The target is the transposon-transfer assisting protein from Bacillota.

Target sequence: MMDLAMNFDADECLVTAMFDKGNRNDTMEAIDHIIPFLKGDADMIGLVCNTIRKLFCMSDEGYEVFLMDLEEYKMELEEEEEE

Starting antibody Fv, with its heavy chain (HC) and light chain (LC) each numbered sequentially: VH: QITLKESGPTLVKPTQTLTLTCTFSGFSLNTLANRVSWIRQPPGKALEWLASITYKDGNYNNPSLKSRLTVTKDTSKNQVVLTMTNMDPVDTATYYCARLRFRPEGLYVADVWGQGTLVTVSS VL: DIQMTQSPSSLSTSVGDRVTITCRASQGIYKSLAWYQQKPGKAPKLLIYAADRLQSGVASRFSGSGSGTDFTFTISSLQPEDVATYFCQQTLDPFQTFGQGTKLEIK

The two are predicted to dock like this:
């Protein structure tokens, strides 16, 4: 049974929503590329690393289902942008 | 609509403690997406960052001022509070709070600022 | 920490002219740089982030370029409403640092 309810917290969902490229592998690559830039930011480095780890353990098919859950987070991000 | 507004005393005597409140709306400090920074500007001079508060109740403080600064938040009231001890005339400045928005490119960027409040430190 | 050095400190030019302001970081910051406009008595306004990305609602005559340590801010054709002080800021390190500012005036 695929674990589609993997324990992503709200912050991990937001990170995934921010970096989403439409598939799991490209999304993981996008998040991974930012890690060197976060060395001075302890809050972000831990969060980003945990998010990548959870995405790595997910199947590609599981990611497609997860994308439906991310729509709410993408809408929240858009609502908080300056006009 | 995202807004921030600074409030507090505009005149402080040397050695007193300054307490400023930033009241914001239109975003949450409960997630990584947003931070709030306190930044000041002495009249006619450059911007100087004071502190930032993060979603994890941690903060970053300007090392040159670290012993004088405390920043706290009340997410239920959408408020961030700056406390700065032992005020001196050189601390006279306009004090701003700003929303920092995380972006995959550029990282945390101050995209919305409060109007600022001038604090004068004088006998 | 990362120091930001901006030049020139002031600039006087004519409406319609191209304006160029530079900013240098004391160490590499990739493209993590923002540009702000500040009019007298007002808070800074974000114009450019990530060195070359235009903030939503900002006029297209404003642009930025660069990476690493050397960055340029350009106004393609100066307008009367562009009279302001312009600041760069590195956005890589959470210990935020700003350039000294460039005061732009019209002749």
């Amino acid at each position: 049974m695929m674990d589609l309810a993997m324990n992503f917290d709200a912050d991990e969902c937001l990170v995934t929503a921010m970096f989403d490229k439409g598939n799991r592998n490209d999304t993981m690559e996008a998040i991974d590329h930012i890690i060197p830039f976060l060395k001075g930011d302890a809050d972000m480095i831990g969060l980003v690393c945990n998010t990548i780890r959870k995405l790595f353990c997910m199947s590609d098919e599981g990611y497609e289902v997860f994308l439906m859950d991310l729509e709410e987070y993408k809408m929240e991000l858009e609502e908080e942008e300056e006009e | 609509q995202i807004t921030l507004k600074e409030s507090g005393p505009t005149l402080v005597k040397p050695t007193q403690t300054l307490t400023l409140t930033c009241t914001f709306s239109g975003f949450s400090l409960n997630t990584l997406a947003n931070r709030v920074s306190w930044i000041r500007q002495p009249p006619g001079k450059a911007l100087e960052w004071l502190a930032s508060i993060t979603y994890k109740d941690g903060n970053y403080n300007n090392p040159s001022l670290k012993s004088r600064l405390t920043v706290t938040k009340d997410t239920s009231k959408n408020q961030v509070v700056l406390t700065m001890t032992n005020m001196d005339p050189v601390d006279t400045a306009t004090y701003y709070c700003a929303r920092l928005r995380f972006r995959p490119e550029g990282l945390y960027v101050a995209d919305v600022w409060g109007q600022g409040t001038l604090v004068t430190v004088s006998s | 920490d990362i120091q930001m050095t901006q030049s020139p400190s002031s600039l006087s030019t004519s409406v319609g002219d191209r304006v160029t302001i530079t900013c240098r970081a004391s160490q590499g910051i990739y493209k993590s740089l923002a540009w702000y406009q500040q009019k007298p008595g007002k808070a800074p306004k974000l114009l450019i982030y990530a060195a070359d990305r235009l903030q939503s609602g900002v006029a297209s005559r404003f642009s930025g370029s660069g990476s690493g340590t050397d960055f340029t801010f350009t106004i393609s054709s100066l307008q009367p409403e562009d009279v302001a002080t312009y600041f760069c800021q590195q956005t890589l390190d959470p210990f935020q640092t700003f350039g000294q500012g460039t005061k732009l005036e019209i002749k």

All structures and outcomes here are computed predictions, not laboratory measurements.

The first candidate carries HC R101L, in CDR-H3. The starting design has no reliable placement on the target, so the arginine's partners are unknown. The edit is predicted to impair binding. The leucine version cannot be placed with confidence either, which leaves no contacts to explain the result.

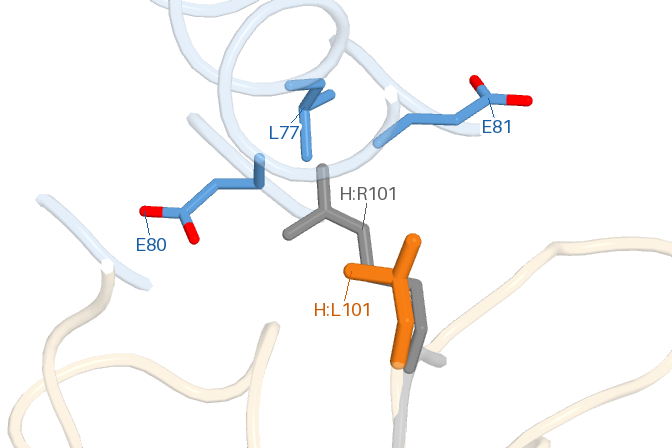
HC R101L near target L77, E80 and E81, with the old side chain in gray, the new one in orange and the target's residues in blue. Here and below, any dashes link polar atoms that lie close in one sampled model; the text goes by what most predictions agree on, which may be fewer bonds.

HC R101K replaces the same arginine with lysine, keeping the positive charge. Compared with the start, it is predicted to be deleterious. The pose remains uncertain, but the result suggests that arginine offers something beyond charge, perhaps the reach or hydrogen bonding of its guanidinium group.

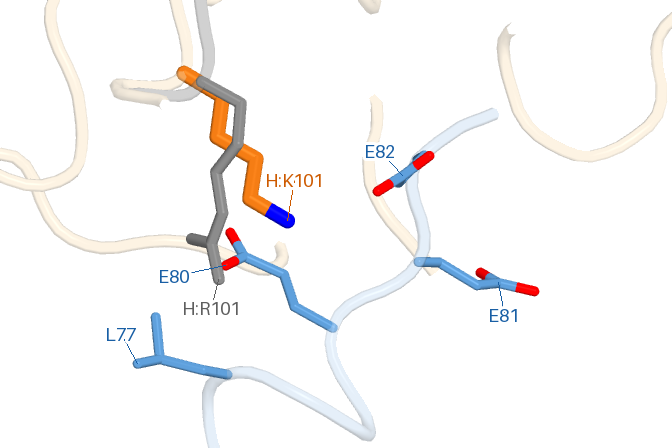
HC R101K beside target L77, E80, E81 and E82.

In CDR-H2, HC G58T puts threonine in place of a glycine whose contacts are likewise unknown. This edit is predicted to improve binding. The antibody now takes a defined pose, in which the threonine hydrogen bonds to target D43. A hydroxyl is a natural partner for a carboxylate, and replacing glycine may also steady the loop. The candidate becomes the best design so far.

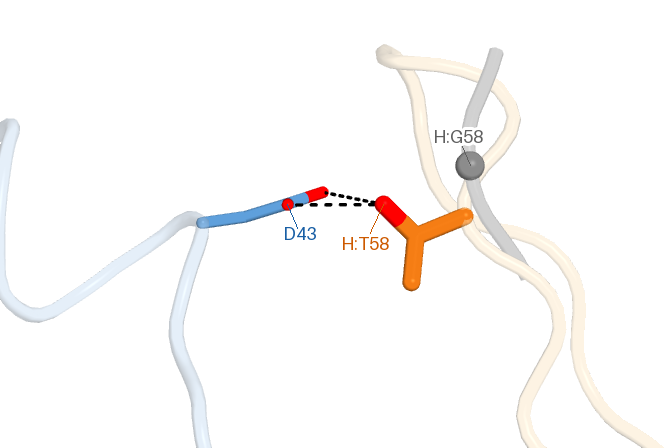
HC G58T with target D43.

HC T58I exchanges that threonine, the partner of target D43, for isoleucine. The change is predicted to be strongly deleterious, and the pose becomes uncertain again. Both side chains branch close to the backbone, but only threonine has a hydroxyl, so its advantage probably comes from the polar contact more than from stiffness. Threonine stays.

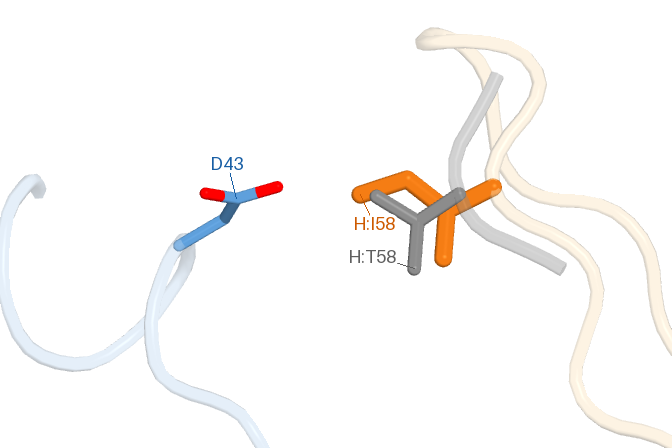
HC T58I next to target D43.

Nearby in CDR-H2, HC K56S shortens a lysine that rests against target D43. Binding is predicted to be severely impaired, with no dependable pose remaining. Serine has neither the length nor the positive charge of lysine, and either could matter beside an aspartate.

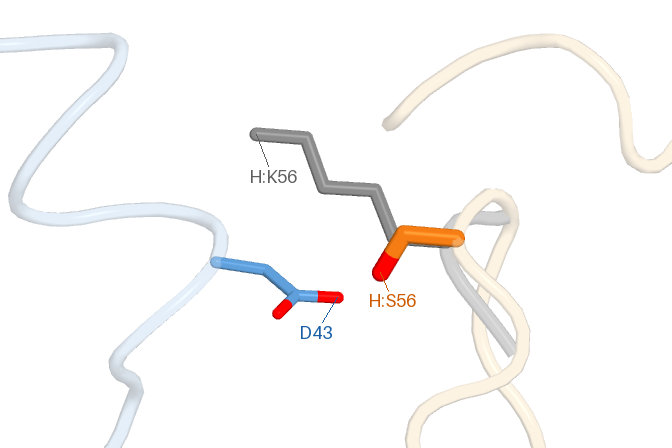
HC K56S laid onto the earlier design's pose, with target D43.

The next candidate makes HC R101L again, now alongside HC G58T. In this setting the arginine hydrogen bonds to the backbone of target L77, lies against target E80 and forms salt bridges with E80 and E81. The edit is predicted to be highly deleterious, and the complex loses its defined arrangement. Leucine can supply none of those polar interactions, which is the likely reason.

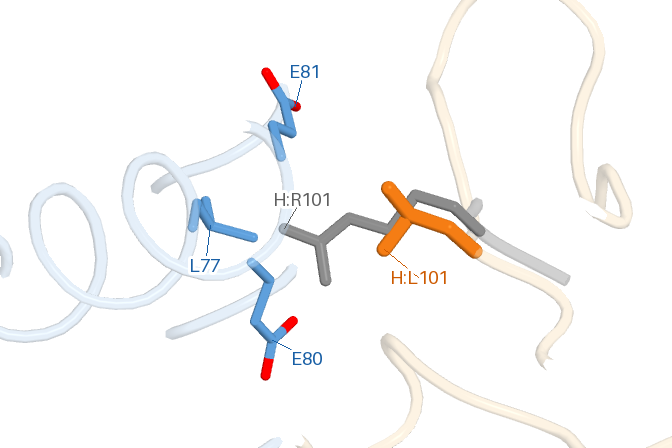
HC R101L in the design carrying HC G58T, with target L77, E80 and E81.

HC P104F swaps a CDR-H3 proline, nestled against target M18 and F19, for phenylalanine. It is predicted to impair binding greatly, and the antibody can no longer be reliably placed. Although the target surface is hydrophobic here, the larger ring may not fit, or the loop may depend on proline to hold its shape.

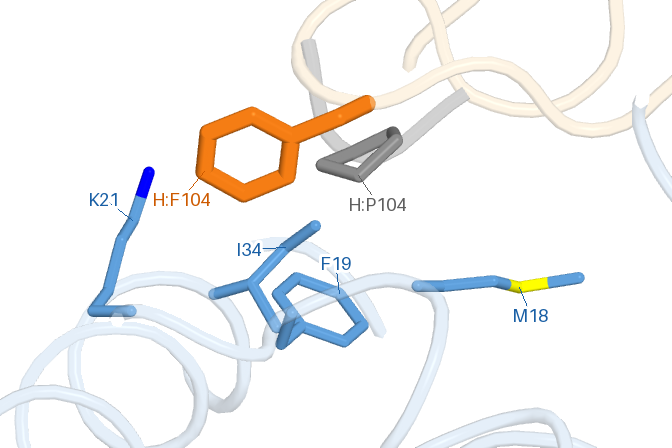
HC P104F among target M18, F19, K21 and I34.

Over in CDR-L1, LC S32F puts phenylalanine in place of a serine that has no consistent contact with the target. The edit is predicted to be strongly beneficial. The new ring sits against target I34 and F37, while neighboring LC Y30 comes to touch and hydrogen bond with target H33. The phenylalanine appears to cover a hydrophobic patch beyond the serine's reach. It joins HC G58T in the best design so far.

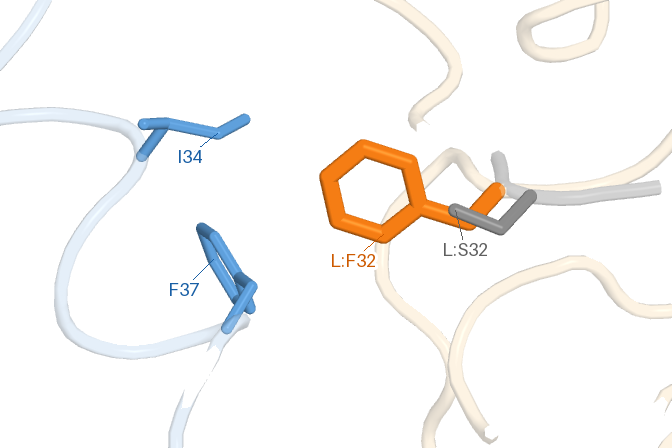
LC S32F with target I34 and F37.

HC R35H alters a CDR-H1 arginine that forms a salt bridge with target D41. The predicted effect is neutral, and the edit is not kept. Histidine only grazes D41, HC T54 loses its hold on target D43, and HC Y55 loses its hydrogen bond to target D11. Meanwhile, HC F102 and L107 reach target L38, and HC R103 forms a salt bridge with target E81. The gains may offset the losses.

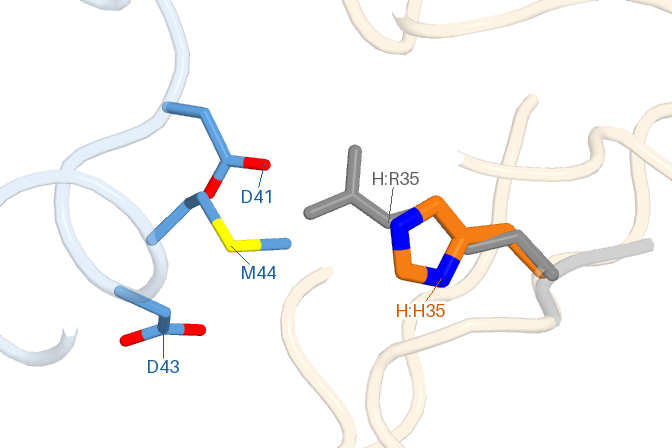
HC R35H near target D41, D43 and M44.

Back in CDR-H3, HC R103Y replaces an arginine that only brushes target E81. This candidate is predicted to impair binding sharply. The tyrosine finds no lasting partner, and HC R101 loses its salt bridge to target E80 as contacts around E81 shift. HC R103 may contribute by keeping positive charge near the target's acidic tail, or by positioning its neighbors.

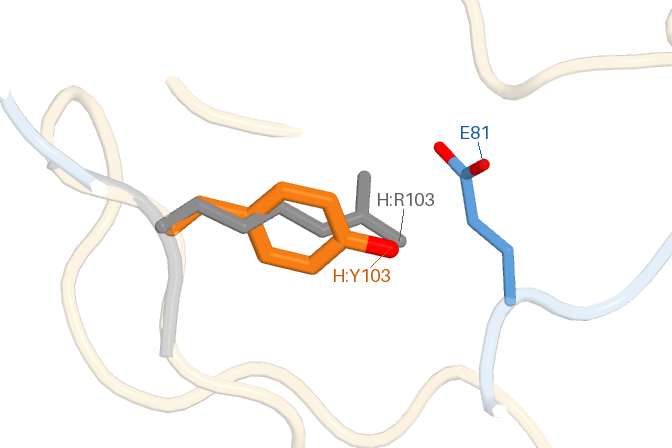
HC R103Y with target E81.

HC F102P puts proline in place of a CDR-H3 phenylalanine that presses against target M18, F19 and M44. The prediction is strongly deleterious, and no clear pose emerges. Proline both removes a large hydrophobic surface and restricts the backbone, so lost packing and a distorted loop are each plausible causes.

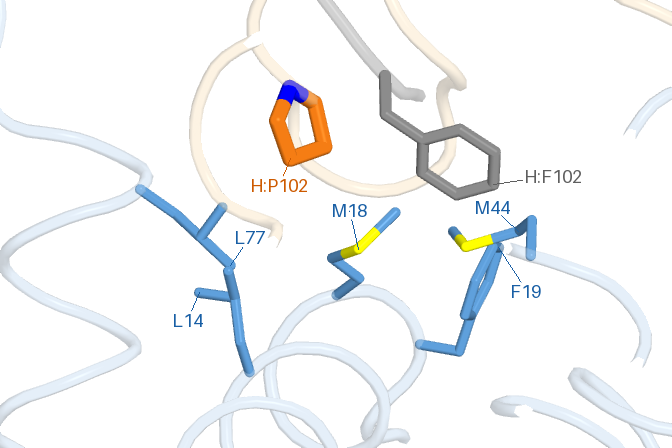
HC F102P among target L14, M18, F19, M44 and L77.

LC Q96E turns a CDR-L3 glutamine with no regular target contact into glutamate. It is predicted to be neutral. The glutamate does not engage the target either, which probably explains why the added charge is tolerated. The best design so far keeps its glutamine.

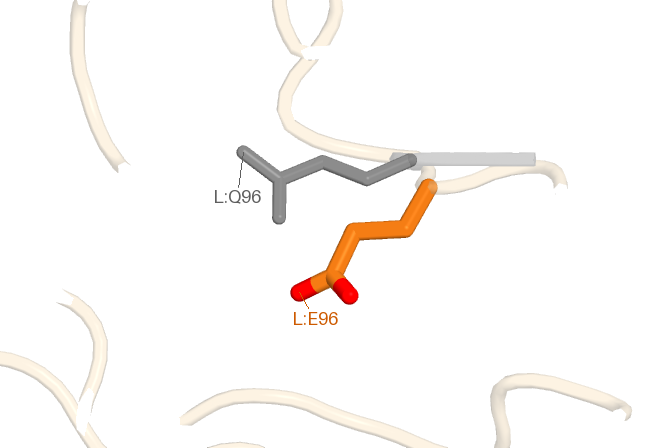
LC Q96E, with no target residue close enough to show.

In CDR-H1, HC S28K replaces a serine whose backbone hydrogen bonds to target E80. The edit is predicted to be beneficial. Lysine keeps the same backbone bond, so the contacts alone do not explain the gain, though longer-range attraction to the acidic tail could. HC S28K is carried forward with HC G58T and LC S32F.

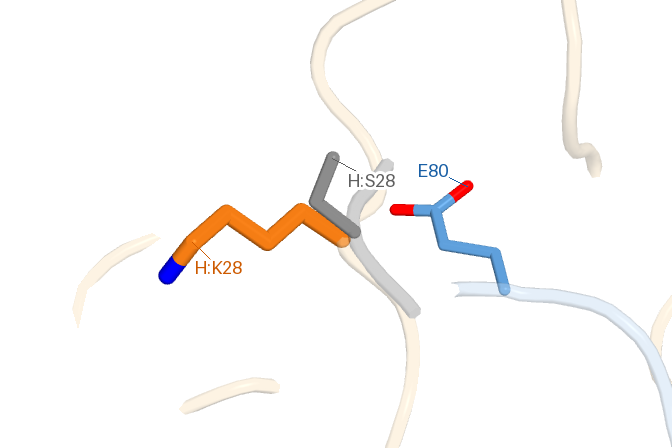
HC S28K beside target E80.

LC Q55R adds a positive charge in CDR-L2, at a glutamine that makes no sustained contact with the target. Binding is predicted to be impaired, so the edit is dropped. The arginine gains no partner, but contacts move elsewhere: HC T31, L32 and A33 pick up target D11, D43 and M18, respectively, while HC I2, F27 and K28 lose contacts with target E80 or E81. A looser grip on the tail may outweigh the additions.

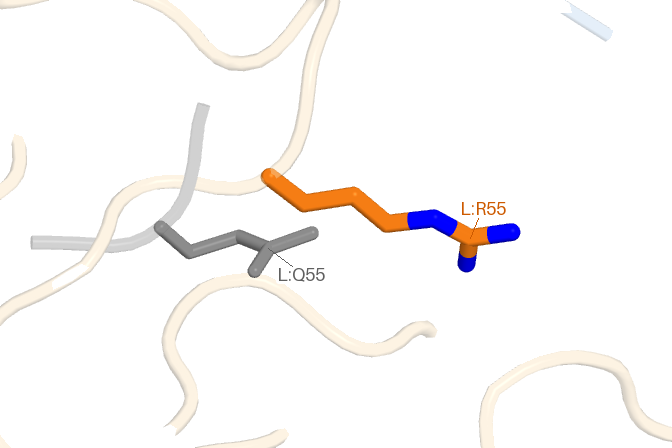
LC Q55R, with no target residue near enough to be drawn.

HC R101E reverses the charge of the arginine that engages target E80, E81 and the backbone of L77. It is predicted to be severely deleterious, leaving the pose unresolved. Glutamate would be expected to repel the acidic tail. Together with the leucine and lysine results, this points to a specific preference for arginine.

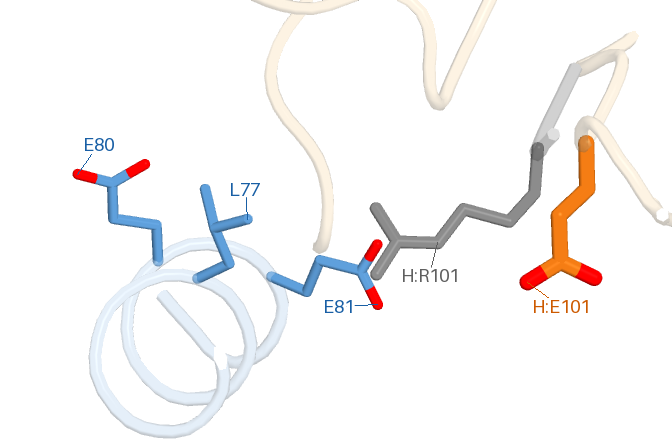
HC R101E near target L77, E80 and E81.

At the base of CDR-H3, HC R99N replaces an arginine that hydrogen bonds to the backbone of target E80. The edit is predicted to impair binding heavily. Asparagine makes no stable contact, and HC I2 and F27 also lose their packing against the tail. The shorter, uncharged side chain probably cannot hold this stretch of the target in place.

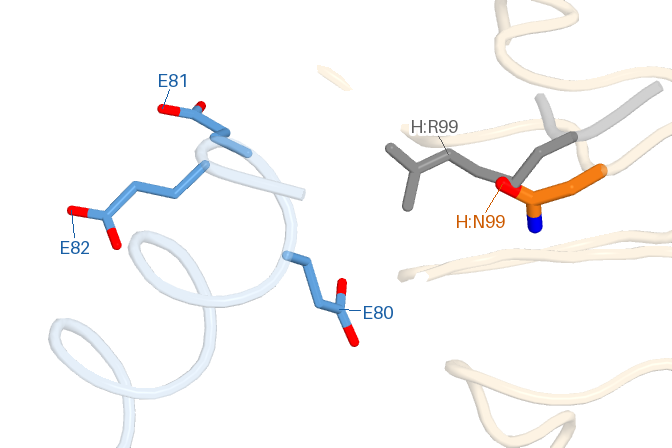
HC R99N with target E80, E81 and E82.

LC P94S changes a CDR-L3 proline that lies against target G40 and D41. The outcome is predicted to be neutral, and proline is retained. Serine only skims those residues. Elsewhere, HC Y60 gains contacts with target D41 and D43, HC L32 trades target V15 and M18 for D43, and HC L107 leaves target I34. These shifts seem roughly to cancel.

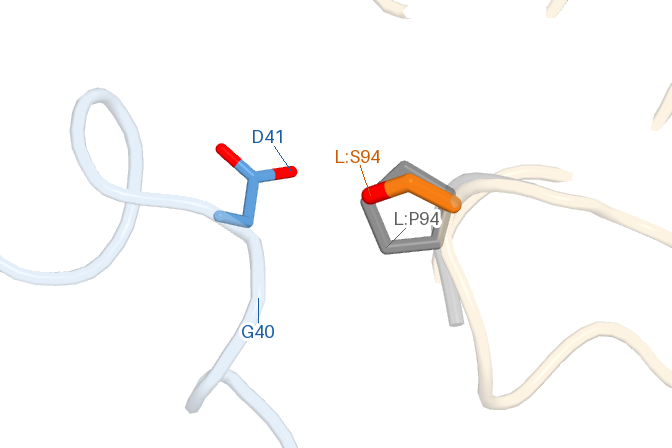
LC P94S beside target G40 and D41.

The best design overall combines HC S28K, HC G58T and LC S32F. It has a confidently modelled interface and is predicted to bind far better than the start.

Its sequence: VH: QITLKESGPTLVKPTQTLTLTCTFSGFKLNTLANRVSWIRQPPGKALEWLASITYKDTNYNNPSLKSRLTVTKDTSKNQVVLTMTNMDPVDTATYYCARLRFRPEGLYVADVWGQGTLVTVSS VL: DIQMTQSPSSLSTSVGDRVTITCRASQGIYKFLAWYQQKPGKAPKLLIYAADRLQSGVASRFSGSGSGTDFTFTISSLQPEDVATYFCQQTLDPFQTFGQGTKLEIK

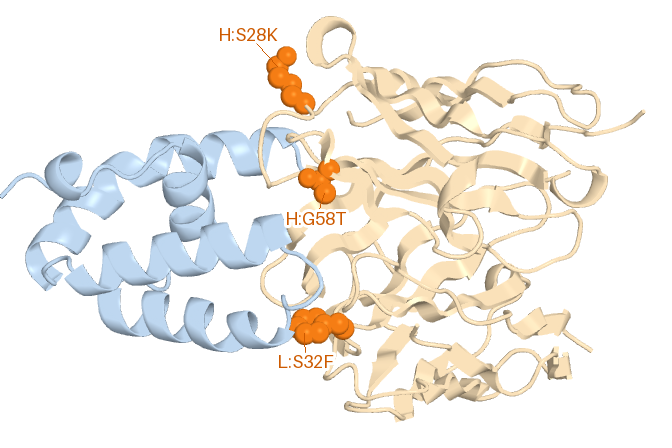
The whole final complex, with the target in pale blue, the antibody in pale orange and the side chains that differ from the start as orange spheres.

For this target, the predictions favor well-placed positive charge around the acidic tail, E80 to E82. Arginine is preferred at HC 99 and 101, where it reaches the target's backbone or carboxylates, and at HC 103, despite little direct contact. Lysine at HC 28 also helps.

On the target's hydrophobic surface, they favor nonpolar side chains of the right shape. HC F102 and P104 cover target M18 and F19, and LC F32 covers target I34 and F37. HC L32 also packs broadly, including against target L14, V15 and M18, although no candidate tests it.

Around target D41 and D43, the preference is for polar partners, notably threonine at HC 58 and lysine over serine at HC 56. There is some latitude nearby, since histidine at HC 35 and serine at LC 94 are each predicted to be neutral.

The predictions argue against replacing the CDR-H3 arginines, putting hydrophobic or acidic residues where polar contacts meet the target's carboxylates, and exchanging proline and phenylalanine at HC 102 or 104. Nor do they reward positive charge everywhere, as LC Q55R shows: it is favored where it sits close to the target's acidic residues.